# Interface mutations in a minibinder designed against ribosomal protein uL1

Target, large ribosomal subunit protein uL1 from Candidatus Karelsulcia muelleri: MKNKLYSIQEALVHMKKENKNKNYASIDIDLVLNIEYKTNNIPIRIQVNLPYGNGKKYKILSMVEKEKRNEIKKNNNIKIGFKKYIEKIQKGCTKFDILIATPKTMQSIVKLVKILGPKGLMPNTMLGTVNNNPQKIINEINRGKIFLKSDRYGIMHTSIGRINFTNTQILENLKSLLYILNMTKTQHLKGNLIKKIYISSTMGLSYRIKP

Starting design, a minibinder of 94 residues: QDLDRMFRVVVGKEEFRALIIEDDDRIYIRPRPDRADEFLRHLARLAGDPERARIPVAEIVRREGDRVELRIRVEVGDRVYELEGTVRDDVLRI

Folding the sequences together gives this model.
Amino acid sequence: MKNKLYSIQEALVHMKKENKNKNYASIDIDLVLNIEYKTNNIPIRIQVNLPYGNGKKYKILSMVEKEKRNEIKKNNNIKIGFKKYIEKIQKGCTKFDILIATPKTMQSIVKLVKILGPKGLMPNTMLGTVNNNPQKIINEINRGKIFLKSDRYGIMHTSIGRINFTNTQILENLKSLLYILNMTKTQHLKGNLIKKIYISSTMGLSYRIKP
Amino acid sequence: QDLDRMFRVVVGKEEFRALIIEDDDRIYIRPRPDRADEFLRHLARLAGDPERARIPVAEIVRREGDRVELRIRVEVGDRVYELEGTVRDDVLRI
């Protein structure tokens, strides 16, 4: 039957066979959460430290006031600015994965919610992406911190590694994610939070695994 | 015809990959992240809207042998559209 539950070890064997020549292909997780989408749908937002990271180099836009620009180390994946990027975002240009703001700049960024909100790019205090110390958050991201938000249907998606990660590395990353989710308490939850887990590679098949 | 797996999804003349999730009476069509934005824009365009859709949800209208007919709800901002999809084998055609 195509609804077989795989062990993580079985799934990884299949996925690595599917991707013999694609060592950098992403290993992704899709989670179906047990939350009510039609009523008081409060999205779940979590931060998870993946012990081995997920291999992704995140493009980070730091929208900070002029006084804080020198506190941030630039590199090819980190853009710094404010006014210039407001105009670019208003025109629909959102070529970044993570937007970091300060409380001061957030006052202007909230005006962009119609563009950033649907794309899941709005900074949030609870996720730590609205912060007076942007370099600290950048360092945490480089060490394997990821930010997850459920959509309104209670589904989360994230990468937990690459094909060239060892099975142990993927397992430890997955354990860290599931631990944080299982410790998360939500309003109106009856029963277990995690209903279904799917693991897949970017171009491969999907494997349902036990929560 | 079994859902709850990876499908090739044809939207107009473009082909994408999506994880289709069956949960109770709802069908979620989850495009793979590498082309998710492109998928959602093509989906909206097929519905007649120039902007980007949200992740769609569907319901089963009918199961006939190896074919499953879906009614697909496509939201673009405050606007709601309805598209039809047919699942056969490992392909969803919208």

The site centered on the target's β-strands, which displayed Val32, Ile155, His157, Lys196 and Tyr198. It was bordered by target loops, one carrying Asp151, Arg152 and Tyr153 and another running from Thr202 to Ser206. Nothing was measured in the laboratory: all structures and outcomes were computed predictions. Each mutant was made from, and compared with, the best design up to that point, termed the baseline.

## The target loop around Asp151

Mutation of binder arginine 54 to alanine was predicted to be unfavorable for binding. Arg54 sat in a loop close to the like-charged target Arg152, whereas Ala54 made no consistent contact with the target. Removing a possible repulsion would ordinarily help, so the contacts did not explain the result. The starting design remained the baseline.

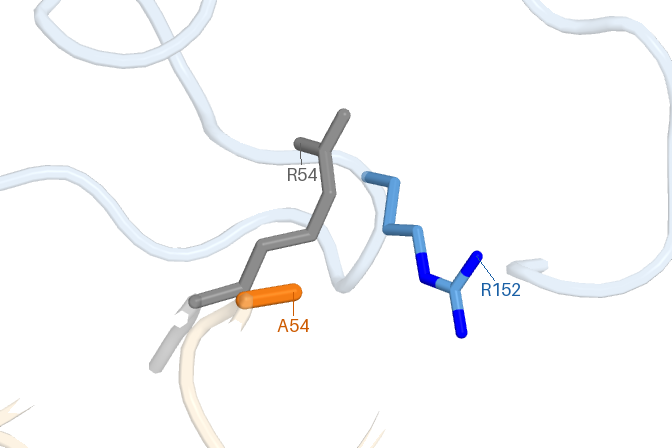
Binder arginine 54 to alanine beside target Arg152, with the old side chain in gray, the new one in orange and the target residue in blue. Dashes in these pictures mark polar contacts in a single prediction; some don't hold up in repeat predictions, and the text doesn't count them.

Our model suggested that mutating arginine 30 to serine, in the binder's third strand, greatly hindered recognition of the target. Arg30 had formed a salt bridge with target Asp151 and rested against target Ile155. Ser30 instead hydrogen-bonded to target His157, while binder Arg54 came to lie against target Arg152. These contacts apparently did not compensate for those of the long, charged side chain, and the mutation was not adopted.

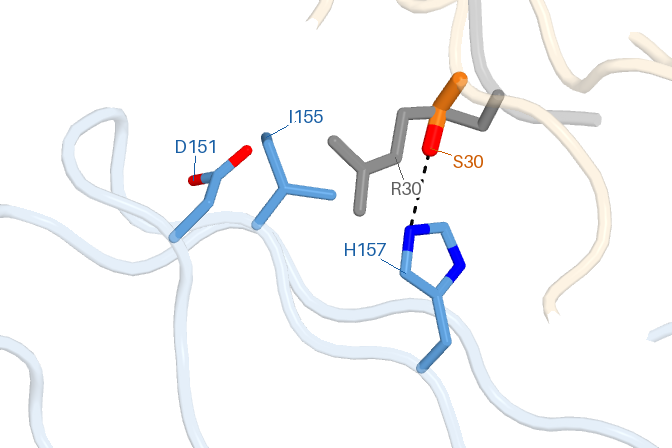
Binder arginine 30 to serine, with target Asp151, Ile155 and His157.

With isoleucine 55 mutated to leucine, the binder was predicted to bind the target more avidly. This loop residue grazed target Tyr153 as isoleucine and target Asp151 as leucine. Elsewhere, binder Asp24 gained a salt bridge with target Lys195. Moving the side-chain branch away from the backbone may have let the loop settle differently, although such marginal contacts offered little explanation. The Leu55 mutant became the baseline.

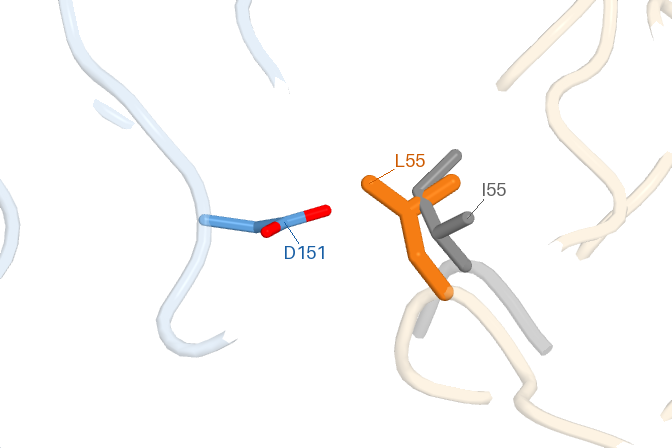
Binder isoleucine 55 to leucine, with target Asp151.

## The Met203 loop and the target's paired lysines

Mutation of arginine 17 to asparagine, in the binder's second strand, was computed to be unfavorable for binding. Arg17 had hydrogen-bonded to the backbone of target Met203 and Gly204 while lying against Met203. Asn17 only brushed Met203, and binder Met6 lost its contact with target Ser206. Asparagine can donate hydrogen bonds but was probably too short to deliver them here. Arg17 was retained.

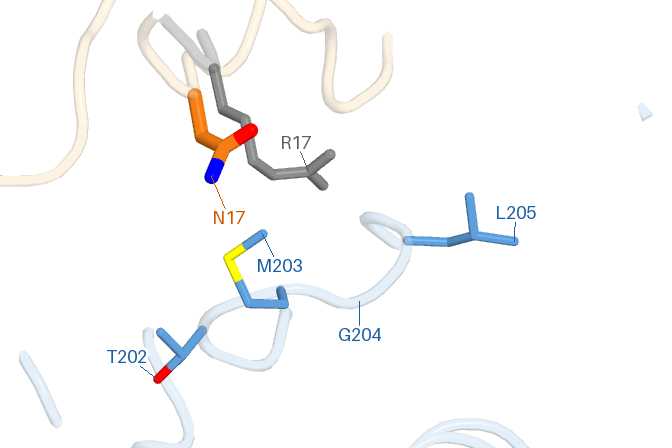
Binder arginine 17 to asparagine, with target Thr202, Met203, Gly204 and Leu205.

Our model suggested that mutating aspartate 24 to asparagine, in a binder loop, did not appreciably affect recognition of the target. The salt bridge to target Lys195 gave way to a glancing contact from the neutral amide. That ion pair therefore seemed to contribute little, which also made it an unlikely source of the benefit from Leu55. The baseline was unchanged.

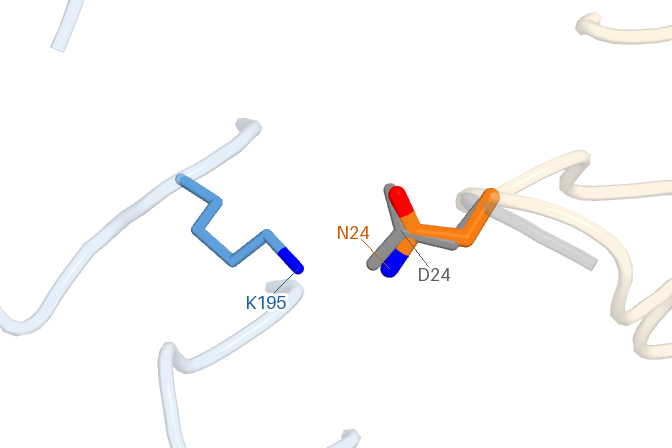
Binder aspartate 24 to asparagine, with target Lys195.

With aspartate 4 in its first strand mutated to glutamate, the binder was expected to bind the target far less avidly. Both residues formed a salt bridge with target Lys196 and a hydrogen bond to target Tyr198, so the contacts left the decline unexplained. The extra methylene may have made the same interactions harder to accommodate. Asp4 was kept.

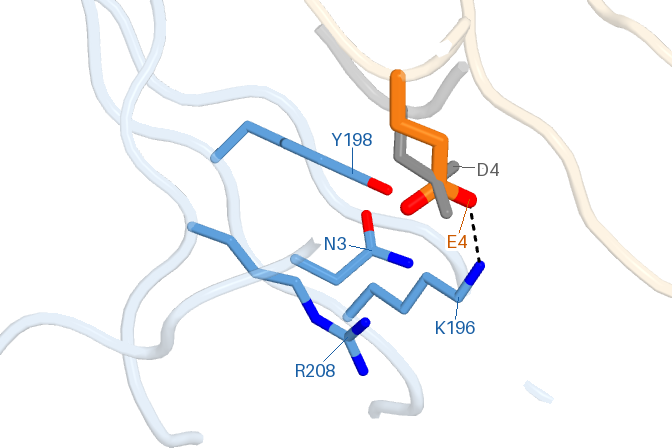
Binder aspartate 4 to glutamate, with target Asn3, Lys196, Tyr198 and Arg208.

## The target's strand surface and its borders

Mutation of tyrosine 28 to valine, in the binder's third strand, was predicted to be strongly unfavorable for binding. Valine still contacted target Tyr153 and Ile155, as tyrosine had. Binder Arg26 and Leu55 even gained hydrogen bonds with target Tyr153, and binder Arg54 met target Arg152. A small branched side chain presumably could not replace the broad aromatic surface, despite having the same neighbors. The mutant was set aside.

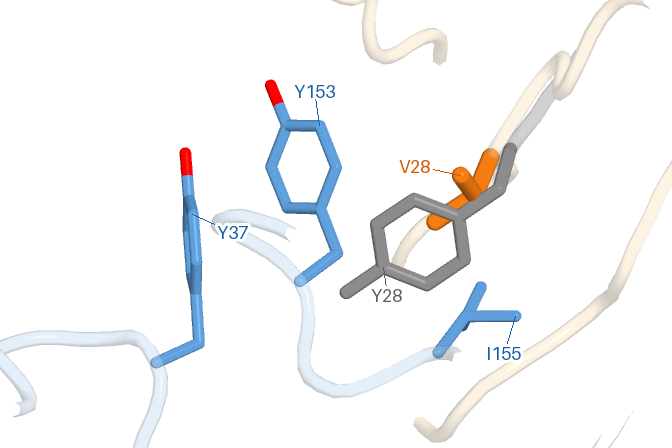
Binder tyrosine 28 to valine, with target Tyr37, Tyr153 and Ile155.

Modelling indicated that mutating aspartate 23 to tyrosine, in the binder's second strand, hindered recognition of the target. The ring lay against target Val32 and Lys195, but the salt bridges to that lysine from binder Asp23 and Asp24 both disappeared. The added nonpolar contact may have been a poor exchange for leaving the lysine without either acidic partner. Asp23 was retained.

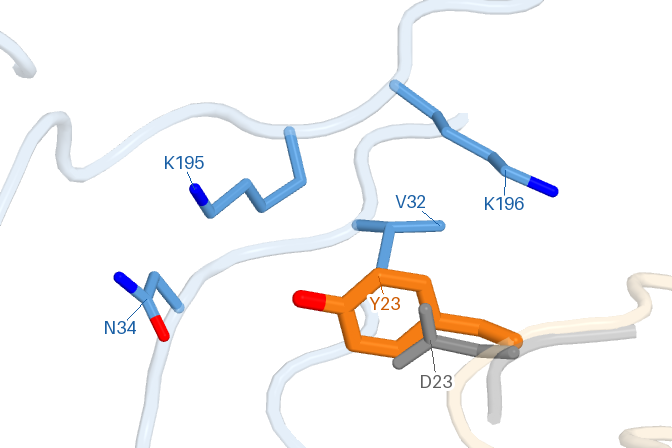
Binder aspartate 23 to tyrosine, with target Val32, Asn34, Lys195 and Lys196.

With arginine 17 mutated to tyrosine, the binder was predicted to bind the target much less avidly. Tyr17 found no lasting contact to replace the hydrogen bonds to the backbone of target Met203 and Gly204. Bulk alone thus appeared insufficient, perhaps because a rigid ring could not follow the path of the flexible arginine. The baseline stood.

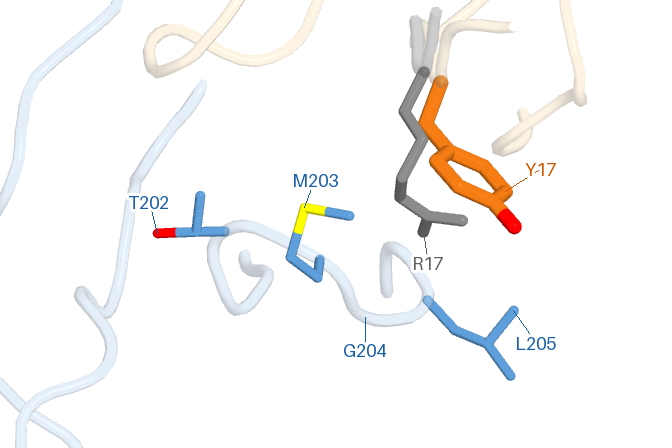
Binder arginine 17 to tyrosine, with the target loop from Thr202 to Leu205.

Mutation of binder arginine 17 to methionine was computed to be unfavorable for binding. Met17 did not engage the target consistently, although contacts appeared from binder Asp4, Met6 and Asp23 to target Arg208, Leu205 and Lys195, respectively. Methionine is long and flexible, but its side chain donates no hydrogen bonds. Together with asparagine and tyrosine, it suggested that this position needed both the reach and the guanidinium group of arginine, which was kept.

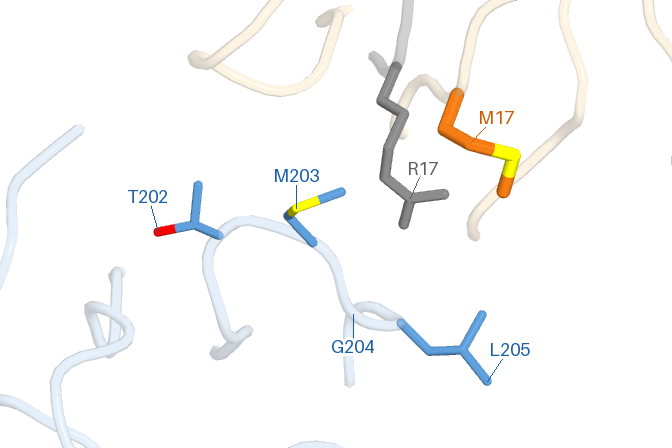
Binder arginine 17 to methionine, with the target loop from Thr202 to Leu205.

Our model suggested that mutating binder tyrosine 28 to alanine severely hindered recognition of the target. Where the ring had rested on target Tyr153 and Ile155, the methyl group scarcely reached Ile155. As with valine, the likely cause was too little side chain to cover this patch. Tyr28 stayed in the baseline.

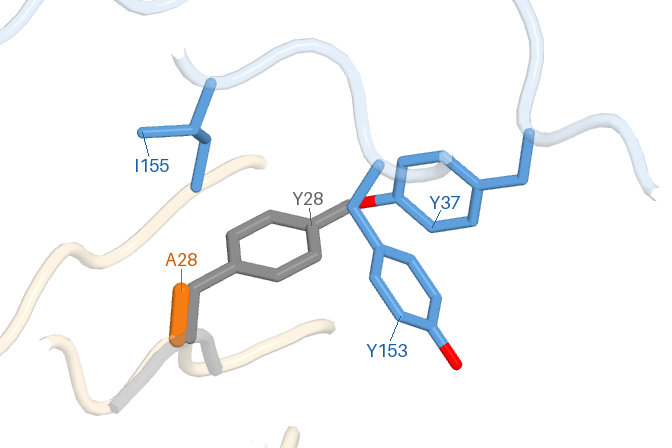
Binder tyrosine 28 to alanine, with target Tyr37, Tyr153 and Ile155.

## The target surface at Tyr153, His157 and Tyr198

With arginine 30 mutated to serine, now in the baseline carrying Leu55, the binder was predicted to bind the target more avidly. In place of the salt bridge to target Asp151, Ser30 hydrogen-bonded to target Asp151 and His157 and fitted against target Tyr153 as well as Ile155. Binder Arg17 gained a hydrogen bond to the backbone of target Thr202, and binder Leu19 reached target Ile155. Binder Asp4 now bonded to target Tyr198 through its backbone rather than its side chain. Lost were the backbone hydrogen bond from binder Glu22 to target Lys196 and the salt bridge from binder Asp23 to target Lys195.

These scattered changes suggested that the smaller residue let the binder reseat on the target. The same mutation had fared far worse alongside Ile55, so its effect appeared to depend on binder position 55. The design with Ser30 and Leu55 became the baseline.

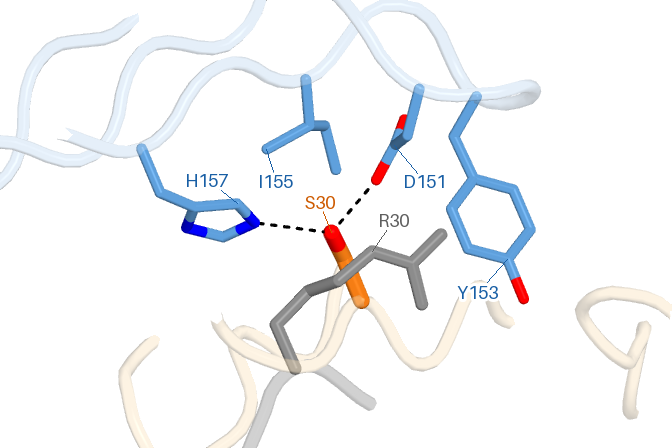
Binder arginine 30 to serine, with target Asp151, Tyr153, Ile155 and His157.

Mutation of isoleucine 21 to phenylalanine, in the binder's second strand, was predicted to be highly unfavorable for binding. Ile21 had nestled against target Val32 and Tyr198; the ring kept Val32 but exchanged Tyr198 for Ile155. Target Tyr153 gained a hydrogen bond with the backbone of binder Leu55, but lost its bond to binder Ile29 and its contact with binder Ser30. The larger residue may have disturbed a close fit, and it was not adopted.

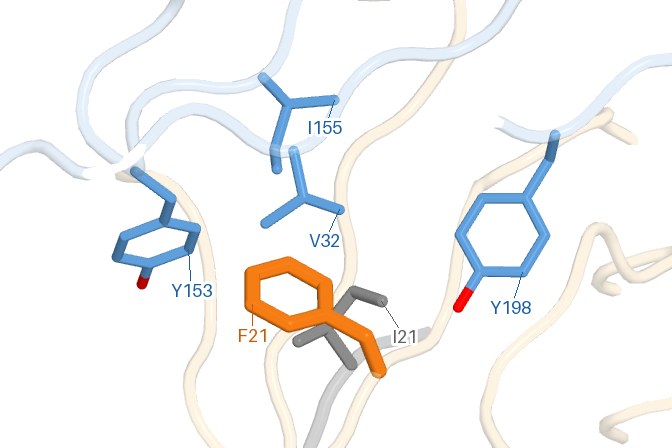
Binder isoleucine 21 to phenylalanine, with target Val32, Tyr153, Ile155 and Tyr198.

Modelling suggested that mutating binder aspartate 4 to leucine greatly hindered recognition of the target. Leu4 preserved the backbone hydrogen bond to target Tyr198 but could not form the salt bridge with target Lys196. Binder Ile21 shifted from target Tyr198 to Ile155, and binder Ile29 and Ser30 lost contacts with target Tyr153. New hydrogen bonds from binder Asp2 and Leu55 evidently did not compensate. Given the glutamate result, both charge and length seemed to matter, and Asp4 was retained.

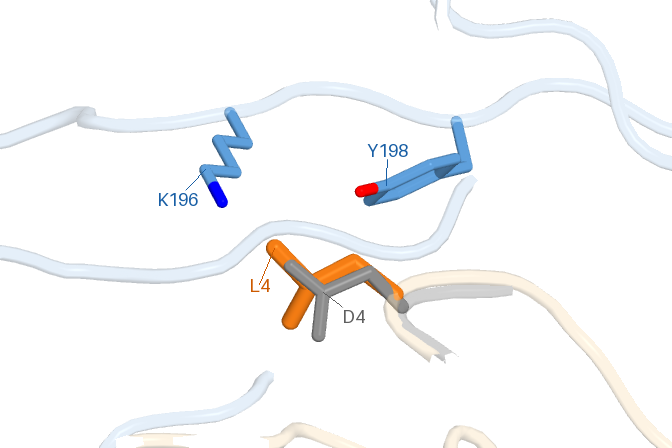
Binder aspartate 4 to leucine, with target Lys196 and Tyr198.

With isoleucine 29 in its third strand mutated to threonine, the binder was expected to bind the target far less avidly. The backbone hydrogen bond to target Tyr153 dwindled to a faint contact. Binder Ile21 and Ser30 parted from target Tyr198 and Tyr153, respectively, and binder Asp37 lost a salt bridge with target Lys119. Since threonine has the same backbone groups, the nonpolar isoleucine may have acted indirectly by holding the strand in position. Ile29 was kept.

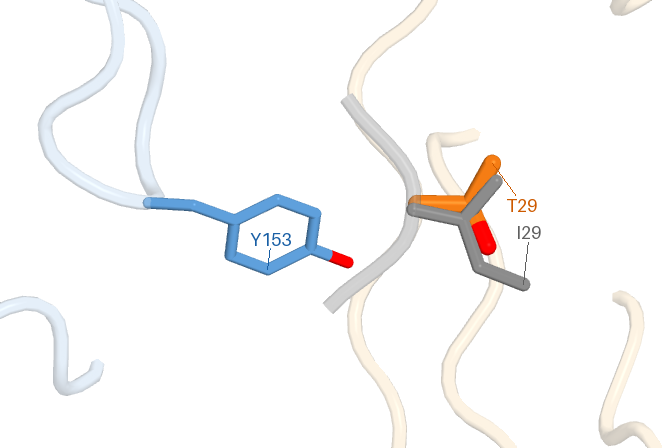
Binder isoleucine 29 to threonine, with target Tyr153.

Mutation of binder serine 30 to histidine was computed to be strongly unfavorable for binding. His30 kept the hydrogen bond to target Asp151 and the contact with target Ile155, but not the interactions with target His157 and Tyr153. Binder Glu22 and Asp23 regained their lysine partners and binder Tyr28 met target Ile155 again. Meanwhile, binder Asp4 and Ile29 lost their backbone hydrogen bonds and binder Leu19 left target Ile155. This partial return to the Arg30 pattern implied that the newer fit required a small residue. The baseline was unchanged.

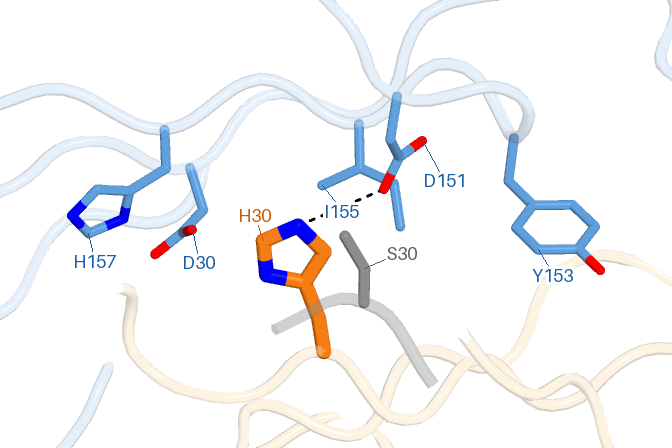
Binder serine 30 to histidine, with target Asp30, Asp151, Tyr153, Ile155 and His157.

Our model suggested that mutating proline 31 to lysine, in the binder's third strand, severely hindered recognition of the target. The backbone of Pro31 had hydrogen-bonded to target His157. The mutant could not be placed reliably on the target, so its contacts could not be interpreted. Proline's rigidity may have helped to orient this stretch of backbone, and it was retained.

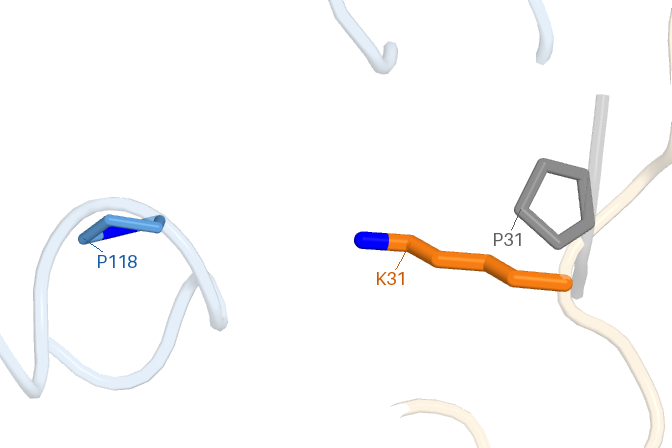
Binder proline 31 to lysine, with target Pro118.

## The interface as a whole

The best design carried two mutations, isoleucine 55 to leucine and arginine 30 to serine. It was predicted to bind far better than the starting design, and its interface was modelled with confidence.

Final design: QDLDRMFRVVVGKEEFRALIIEDDDRIYISPRPDRADEFLRHLARLAGDPERARLPVAEIVRREGDRVELRIRVEVGDRVYELEGTVRDDVLRI

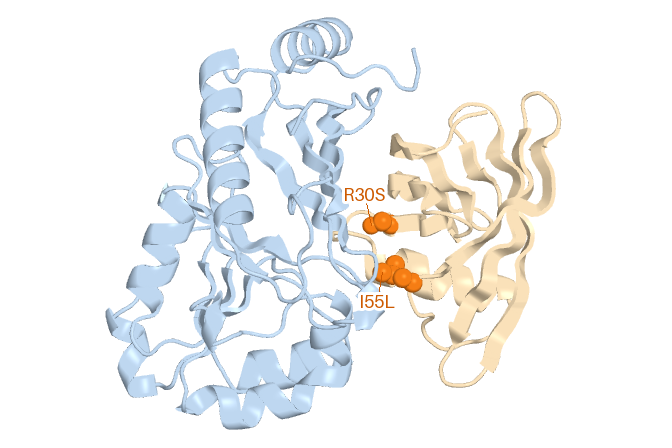
The whole final complex, with the target in pale blue, the binder in pale orange and the side chains that differ from the start as orange spheres.

The predictions favored a binder whose third strand fitted closely against target Tyr153, Ile155 and His157. On the binder, this meant a large aromatic residue at position 28, nonpolar isoleucine at 29, a small hydrogen-bonding serine at 30 and proline at 31. Serine was favored only alongside binder Leu55, which in the final complex lay along target Asp151, Arg152 and Tyr153.

Elsewhere, the predictions favored a short acid at binder position 4 for target Lys196, arginine at 17 for the backbone around target Gly204, and aliphatic isoleucine at 21 for target Val32 and Tyr198. Binder Leu19, Arg32, Asp37 and Arg52 also contacted the target, but their importance was not tested.

The predictions disfavored shrinking binder Tyr28, adding bulk at positions 21 or 30, lengthening or neutralizing Asp4, and every replacement tried for Arg17, Ile29 and Pro31. On earlier baselines they also disfavored tyrosine at binder position 23 and alanine at 54, whereas the charge at 24 appeared dispensable. Overall, they favored side chains matched in size and reach to this surface, and contacts gained elsewhere were no assurance of a better design.